# Mutating a nanobody against a bacterial pilus assembly protein

Target, a bacterial pilus assembly protein: MNKKRVILDTGPLVAFLNKSDRYHEWAVMQFARLLPPFYTCEAVLSESCFLLRNYEKGLINIFQLLERELLKIAFNLQDEFSAISILLNKYNNVPISLADGCLVRMAEQITNSCICTLDSDFKIYRKDKRKIIPILMPEDL

Starting nanobody (VHH), numbered sequentially along the chain: QVQLQESGGGLVQAGGSLRLSCAVSGIDFDDVYLYWYRQAPGKQRELVAIIFDNGTTNYADSAKGRFTISRDNTKNTVYLQMDNLKPEDTAVYYCNALTDVDFYWGQGTQVTVSS

A model of the two together, with the target as the first chain:
């Protein structure tokens, strides 16, 4: 029926690839039950590469997910930087990152989408000025 | 070449039991997360049960207490024991494997629960 498009944040990606992560099993559950591809942005990949830099297969597996088309970069920061600047300024009282701003903008651009995240600050962020962003996250957050 | 072959489906009366099997070949059985999906006619696919490489399991709410997933690493086989079956369990059941980098899907086996 409907294919809900999943926008993937750093937390779940890292949790999926790091078996020692507190949320590893939750992340595996999301990857198993949701339909690929999972959409993301380069800012998330940059954060993920840093966090997985000391994990033996961490960086290799990120790029394998891209090569296998389970993960897809679906954001152009050069095209969107003005919108991102506005978003980052709007949320100057929250520790919002570039990746967070890009993901919020992606939620505005991709119809029938949700953000898969471990960051409860996405409950604060809004899309299209005032709309709640659909999120997927563990219940204990 | 990864192959997932389901068996054990069939027709059963409500309250009955079935055991589904899935033989896995072409991949290291210890490197995969194994799970069962089902899809009823006209409905979305739903995850039924997953078993992790450390042996821990997780179940959909509709399956908890009635279904048991298990694995036999010597036979490269994953099982779904389904007890106290209900007509709403009628679906095609798919065996699936998830690695760190890829997904694999079986062909499915029909389970029909008569009322």
């Amino acid at each position: 029926m409907n294919k809900k498009r999943v926008i993937l944040d750093t937390g779940p990606l890292v949790a999926f690839l790091n078996k020692s992560d507190r949320y590893h099993e939750w992340a595996v559950m999301q990857f198993a039950r949701l339909l690929p591809p999972f959409y993301t942005c380069e800012a998330v990949l940059s954060e993920s590469c840093f966090l997985l830099r000391n994990y033996e297969k961490g960086l290799i597996n990120i790029f394998q997910l891209l090569e296998r088309e389970l993960l897809k970069i679906a954001f152009n920061l050069q095209d969107e930087f003005s919108a991102i600047s506005i978003l980052l300024n709007k949320y100057n009282n929250v520790p919002i990152s570039l990746a967070d701003g890009c993901l919020v903008r992606m939620a505005e651009q991709i119809t029938n989408s949700c953000i898969c995240t471990l960051d409860s600050d996405f409950k604060i962020y809004r899309k299209d000025k005032r709309k709640i962003i659909p999120i997927l996250m563990p219940e204990d957050l | 070449q990864v192959q997932l072959q389901e068996s054990g489906g069939g027709l059963v009366q409500a309250g009955g039991s079935l055991r589904l099997s899935c033989a896995v070949s072409g991949i290291d059985f210890d490197d995969v997360y194994l799970y069962w999906y089902r899809q009823a006619p006209g409905k979305q696919r739903e995850l039924v049960a997953i078993i992790f490489d450390n042996g821990t399991t997780n179940y959909a709410d509709s399956a908890k207490g009635r279904f048991t997933i298990s694995r036999d690493n010597t036979k490269n086989t994953v099982y779904l024991q389904m007890d106290n079956l209900k007509p709403e369990d009628t679906a095609v059941y798919y065996c699936n494997a998830l690695t760190d980098v890829d997904f694999y899907w079986g062909q499915g086996t029909q389970v029909t629960v008569s009322s």

All structures and binding changes here are computational predictions, not experimental observations.

## Trial 1

Y35R/V101L goes into the starting nanobody. What happens to binding?

Result: Predicted binding stays put. In CDR1, R35 rests on target A32 as tyrosine did. In CDR3, the longer L101 adds target F16 and L65 to valine's partners, N61 and Q64, and its backbone hydrogen-bonds to R68. However, the pose shifts and framework Y37 loses target R33, so gains and losses may cancel. The starting design remains the template, the best design so far on which each trial builds.

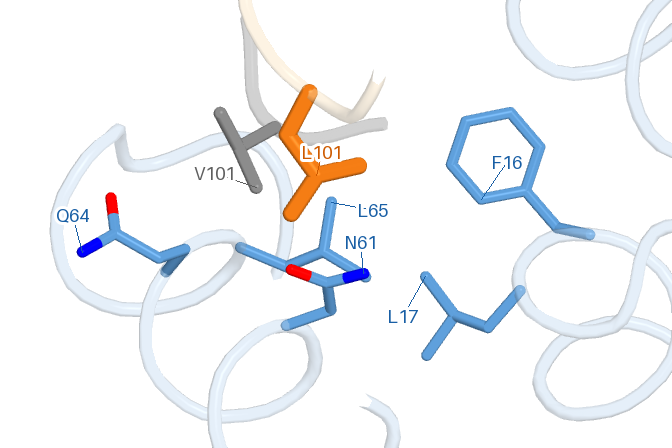
V101L near target F16, N61, Q64 and L65, with the old side chain gray, the new one orange and target residues blue. Throughout, dashed lines are the polar contacts of just the one model drawn; the text goes by what most predictions agree on, which may be fewer bonds.

## Trial 2

What is F52E likely to do to binding?

Result: Greatly diminish it, the model predicts. The template's F52, in CDR2, lies against E25 and V28 on a target helix. The variant has no reliable placement, but trading a hydrophobic ring for a negative charge beside E25 plausibly removes packing and adds repulsion. F52 stays.

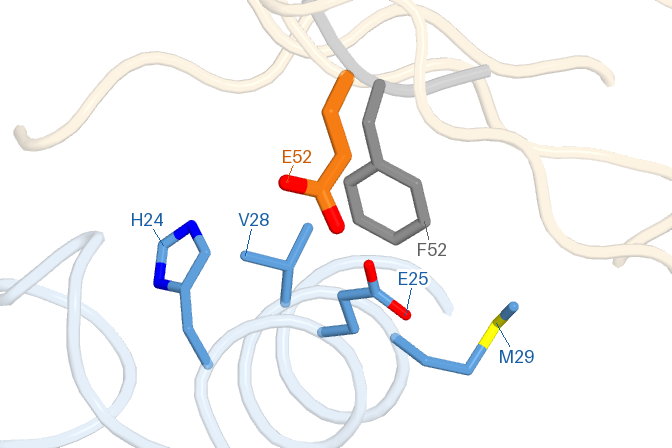
F52E beside target H24, E25, V28 and M29.

## Trial 3

Could Y33M/F52A/N58F/D100L weaken the interaction?

Result: Yes, it is predicted to weaken it severely, and the template stands. In the template, CDR1's Y33 hydrogen-bonds to target H24 and covers V28, CDR2's N58 meets M29, and CDR3's D100 hydrogen-bonds to N61. The variant's pose is too uncertain to interpret. Removing both rings over V28, at 33 and 52, is a plausible cause, though no mutation is isolated.

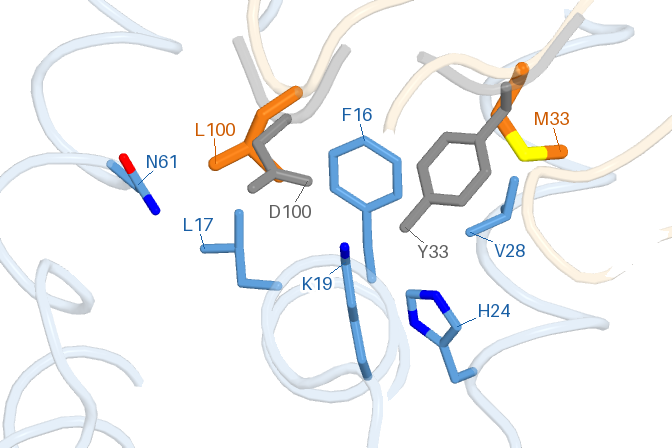
D100L and Y33M with target F16, H24, V28 and N61.

## Trial 4

Suppose T56N/F103N is swapped in. Would that be an upgrade?

Result: Yes, a predicted upgrade. In CDR2, N56 retains threonine's hydrogen bond to target E25 and also nestles against it. In CDR3, N103 only grazes target F31 and L70, where phenylalanine sat snugly. Binder R45 and W105 pick up target M1. The contacts do not clearly explain why giving up hydrophobic packing pays, or which mutation helps. Both enter the template.

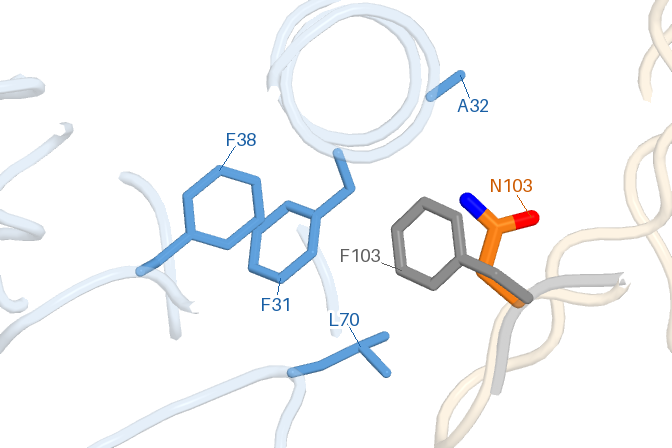
F103N near target F31, A32 and L70.

## Trial 5

Y33E/I50T/L98I/D100N is introduced. What happens to binding?

Result: Predicted binding drops sharply, so the template is retained. Besides Y33's hold on target H24 and V28, the template has CDR2's I50 against M29 and CDR3's L98 against F16, F31 and A32, while D100 now makes only glancing contact. The model cannot place the variant reliably. Making 33 and 50 more polar while reshaping 98 may strip away too much hydrophobic surface.

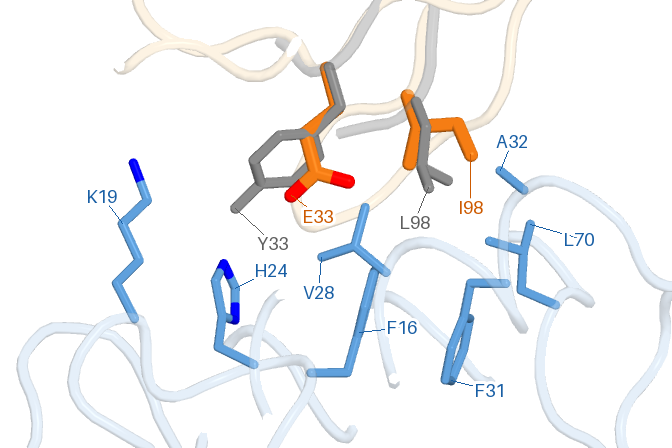
L98I and Y33E, overlaid on the earlier pose, with target F16, H24, V28, F31 and A32.

## Trial 6

What is D102I likely to do to binding?

Result: Enhance it, according to the prediction. This CDR3 position gives up a salt bridge with target R68 but still leans against it. Arginine has a hydrocarbon stem, which may suit isoleucine, and exposed salt bridges often contribute little. Elsewhere, binder D100 gains a salt bridge with target K57 and Y33 settles against H24, while Y37 releases R33, so part of the benefit may be indirect. D102I joins the template.

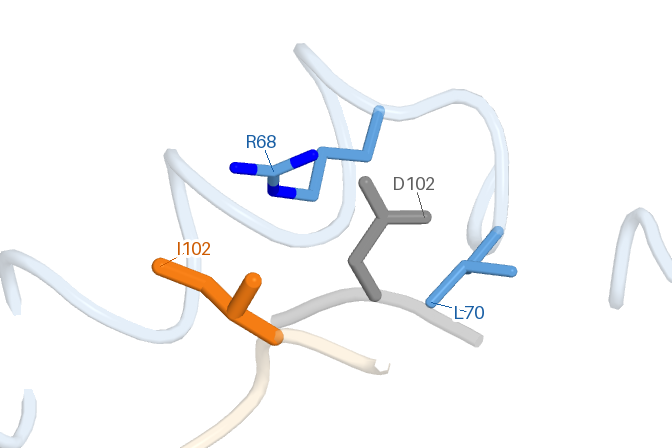
D102I beside target R68 and L70.

## Trial 7

Could F52S/D53E/N56D/I102L weaken the interaction?

Result: Yes, drastically in the model. No dependable pose emerges, so the explanation rests on the template. Serine removes the ring over target E25 and V28, and D56 puts a negative charge where asparagine bonds to E25. D53E lengthens the CDR2 side chain that pairs with target K19, and I102L reshapes the one against R68. The first two look most suspect, but none is carried forward.

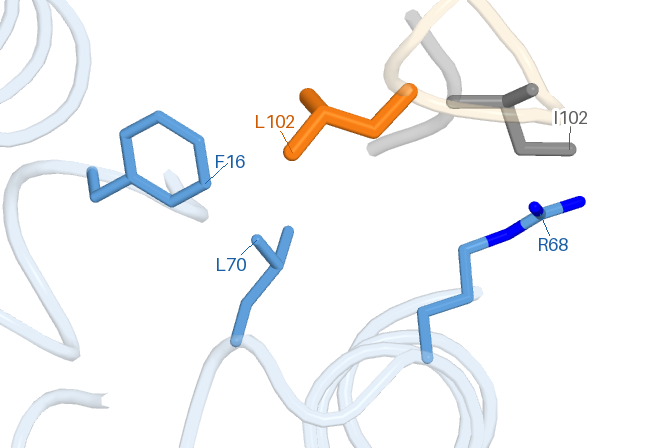
I102L, overlaid on the earlier pose, with target F16, R68 and L70.

## Trial 8

Suppose V101Y is swapped in. Would that be an upgrade?

Result: No, the prediction is more of a wash. Valine touches target N61, Q64 and L65. Tyrosine keeps N61 but reaches toward F16 and L17, contacting both and hydrogen-bonding to their backbone, while its own backbone bonds to R68. Binder L98 loses F16 meanwhile, so the ring may mostly exchange one set of contacts for another. V101 stays.

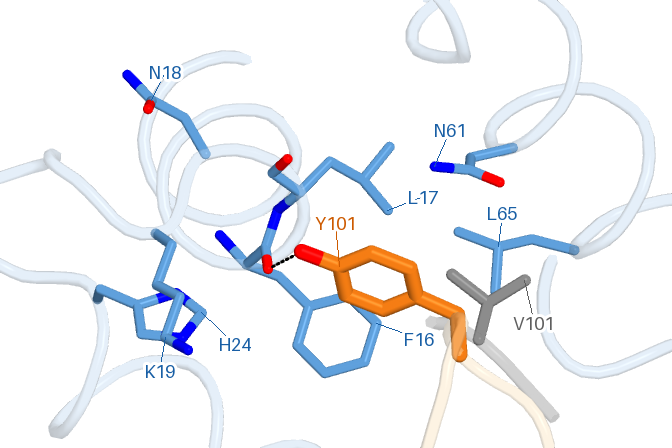
V101Y among target F16, L17, N61 and L65.

## Trial 9

I102V is introduced. What happens to binding?

Result: Modelled binding holds steady. Valine is a carbon smaller than isoleucine but still rests against target R68. A compact, branched hydrophobic side chain appears sufficient here. The template keeps I102.

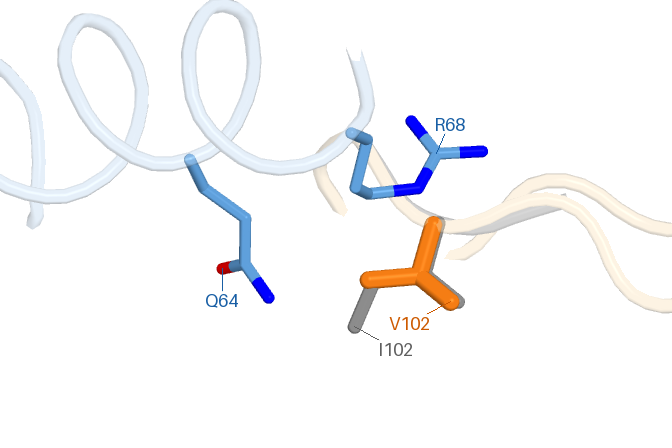
I102V beside target Q64 and R68.

## Trial 10

What is Y33E likely to do to binding?

Result: Diminish it, the model suggests. Glutamate preserves the hydrogen bond to target H24 but loses tyrosine's packing against K19, H24 and V28. Binder Y35 gains V28 and the D31 backbone bonds to K19, evidently without making up the difference. This single mutation suggests that the ring matters beyond the hydrogen bond. Y33 stays.

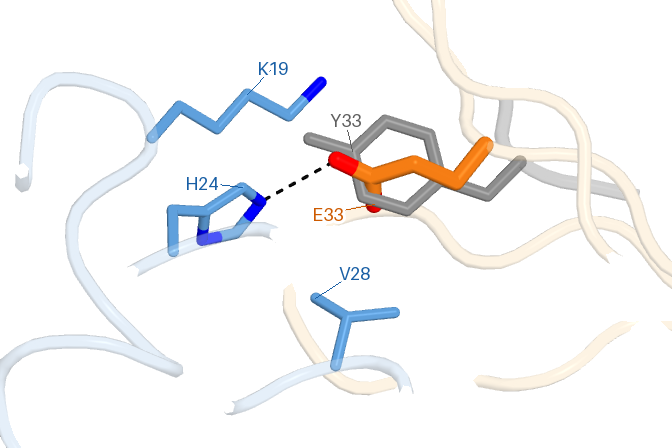
Y33E facing target K19, H24 and V28.

## Trial 11

Could N56T weaken the interaction?

Result: Unlikely; predicted binding stays similar. The restored threonine touches target E25 but lacks asparagine's hydrogen bond, so that bond seems dispensable. This hints that F103N mattered more in trial 4, although the template has changed since then. N56 is retained.

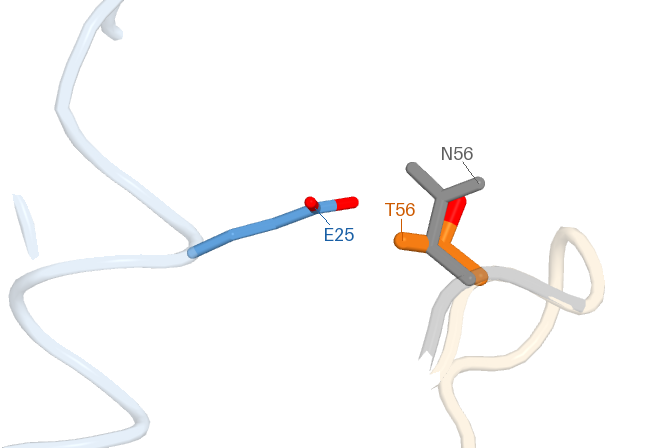
N56T beside target E25.

## Trial 12

Suppose Y33S/F52G is swapped in. Would that be an upgrade?

Result: No, a steep predicted downgrade. The template's two rings together cover target K19, H24, E25 and V28. Serine and glycine are too small to fill that space, which probably explains why the model finds no trustworthy arrangement for the complex. Both rings stay.

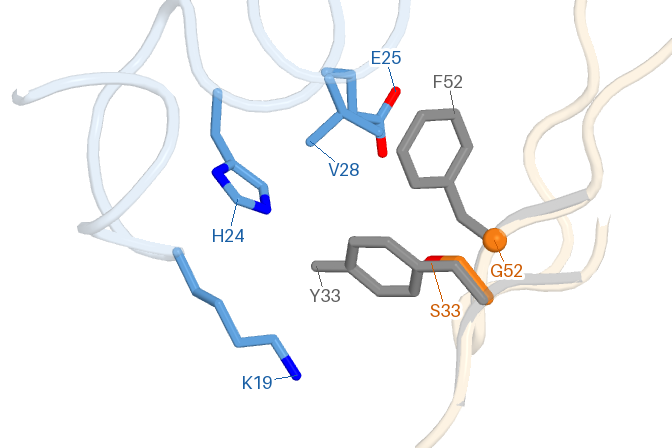
Y33S and F52G, overlaid on the earlier pose, with target K19, H24, E25 and V28.

## Trial 13

D28T/D31E/N58Y/T99E is introduced. What happens to binding?

Result: Predicted binding increases. Binder positions 28, in CDR1, and 99, in CDR3, stay clear of the target before and after, while the longer E31 in CDR1 just brushes target K19. Y58 replaces asparagine against target M29, which framework L47 no longer touches. An aromatic ring is a natural partner for methionine, but the gain cannot be assigned to any one mutation. All four enter the template.

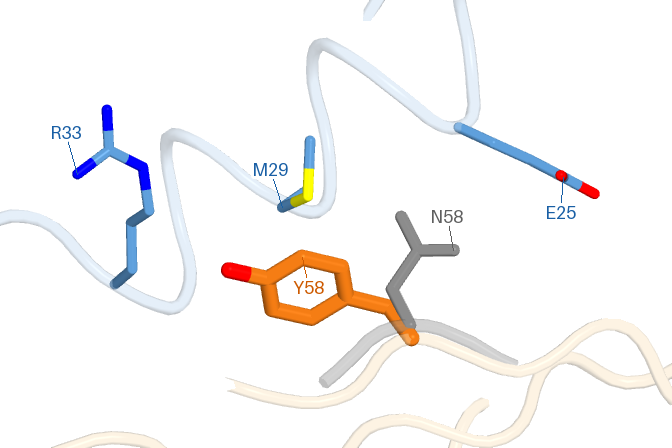
N58Y near target E25, M29 and R33.

## Trial 14

What is Y35L/I50L/F52I/V101W likely to do to binding?

Result: The model expects a large loss, and the template stands. I52 keeps target E25 but loses V28, and L35 scarcely reaches A32. L50 adds V28 to its M29 contact, while W101 trades Q64 and L65 for F16, L17, K19 and H24. These new contacts do not rescue the variant. Losing the ring at 52 fits earlier setbacks, though the bulky tryptophan could also contribute.

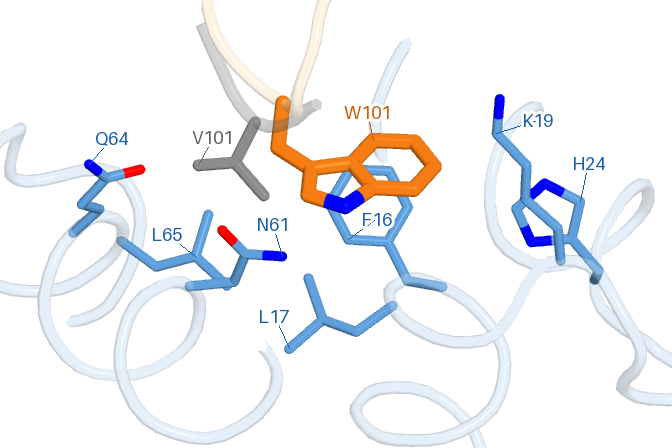
V101W among target F16, L17, K19, H24 and N61.

## Trial 15

Could Y33L/Y35R/L98F/I102F weaken the interaction?

Result: Yes, the predicted weakening is large. L33 retains target V28 but loses K19 and H24, including the hydrogen bond, and binder I50 comes away from M29. R35 and F98 keep their respective partners, A32 and F16, while F102 adds Q64 to R68. Y33L is a reasonable suspect given trial 10, but its share is unknown. The template is unchanged.

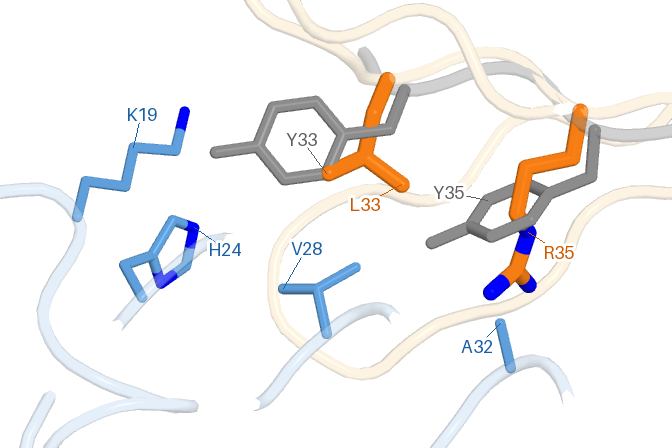
Y33L and Y35R with target K19, H24, V28 and A32.

## Trial 16

Suppose E31D/V32A/F52Y/N103Y is swapped in. Would that be an upgrade?

Result: No, it is predicted to be about even. Y52 preserves the ring against target E25 and V28, and adds a hydrogen bond to the E25 backbone. Y103 reaches target L70, where asparagine had no lasting contact, and binder D31 and A32 sit off the interface. Keeping the ring probably explains why this change at 52 is tolerated. The template stays.

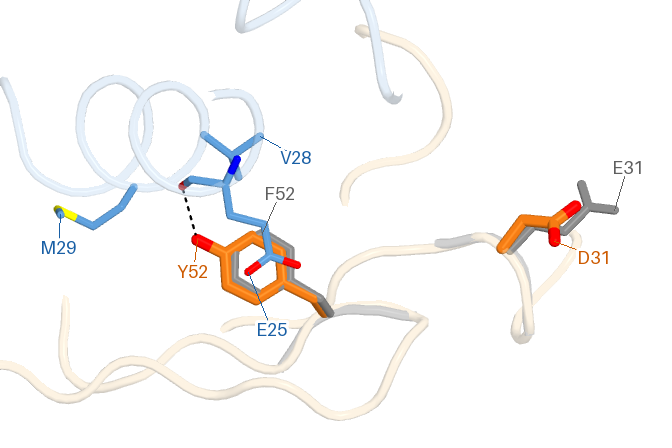
F52Y and E31D with target E25, V28 and M29.

## Trial 17

F52H/D53E is introduced. What happens to binding?

Result: Predicted binding falls steeply. Histidine's smaller, more polar ring touches target E25 but misses V28. E53 keeps its negative charge yet loses the salt bridge with target K19, suggesting that length matters. Binder Y33 also loses K19, and N54 loses a hydrogen bond to E25. Either mutation could be responsible, and neither is adopted.

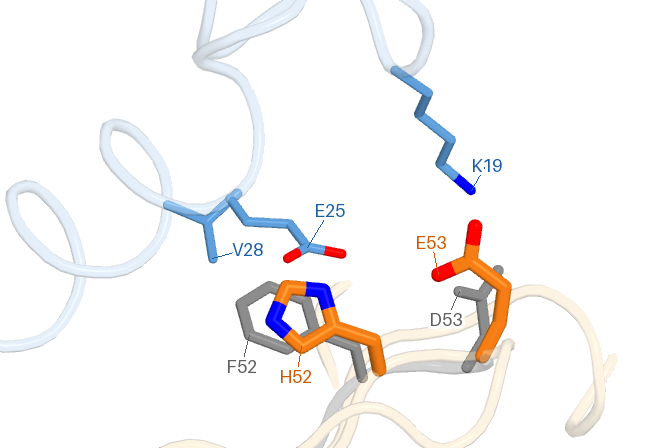
F52H and D53E near target K19, E25 and V28.

## Trial 18

What is Y35M/F52Y/Y58V/V101P likely to do to binding?

Result: Likely little, by the model's estimate. Y52 again covers target E25 and V28 and bonds to the E25 backbone. V58 still meets M29, so a ring may be unnecessary there. M35 only skims A32, and P101 exchanges Q64 for L17. Binder D100 loses its K57 salt bridge but gains F16. These changes may offset one another, and the template stands.

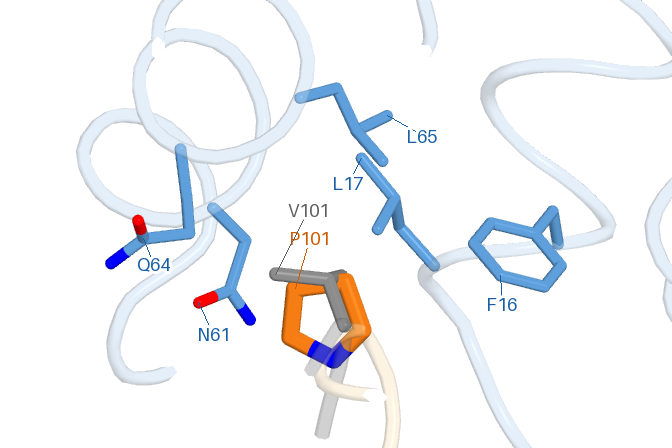
V101P among target F16, L17, N61, Q64 and L65.

## The best design

The template from trial 13 is the best overall. It carries D28T/D31E/T56N/N58Y/T99E/D102I/F103N and is predicted to bind far better than the start, with a confidently modelled interface.

Final sequence: QVQLQESGGGLVQAGGSLRLSCAVSGITFDEVYLYWYRQAPGKQRELVAIIFDNGNTYYADSAKGRFTISRDNTKNTVYLQMDNLKPEDTAVYYCNALEDVINYWGQGTQVTVSS

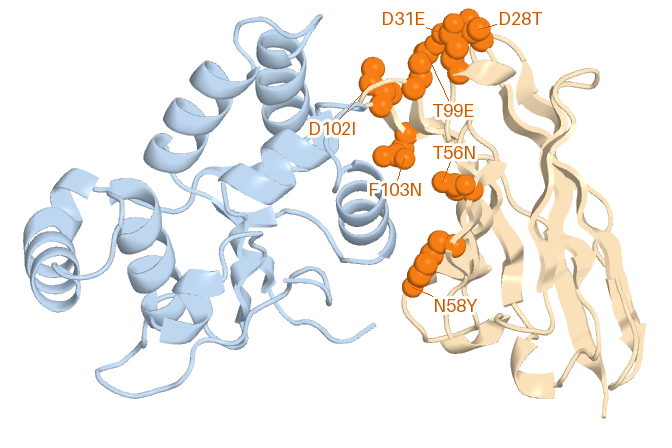
The final complex, with the target pale blue, the binder pale orange and side chains that differ from the start as orange spheres.

## What this target wants from a binder

The predictions favor two aromatic side chains over the target helix bearing H24, E25 and V28: tyrosine at binder position 33, and phenylalanine or tyrosine at 52. Around them, the best design has D53 paired with target K19, small polar residues at 54 and 56 facing E25, and hydrophobic residues at 50 and 58 against M29. The evidence for these supporting choices comes mostly from combined mutations.

In CDR3, the predictions favor isoleucine or valine at 102 against target R68, even at the cost of a salt bridge. L98 supplies contact with target F16. Position 101, near target N61, is permissive, with leucine, tyrosine and proline all appearing in variants that match their templates.

The clearest thing to avoid is glutamate at 33 or 52, which lowers predicted binding even as a lone mutation. Small or aliphatic residues at either site, histidine at 52 and glutamate at 53 also warrant caution, since they appear only in combinations that fare much worse. Extra contacts elsewhere do not make up for those combinations, so the predictions favor preserving the aromatic pair first.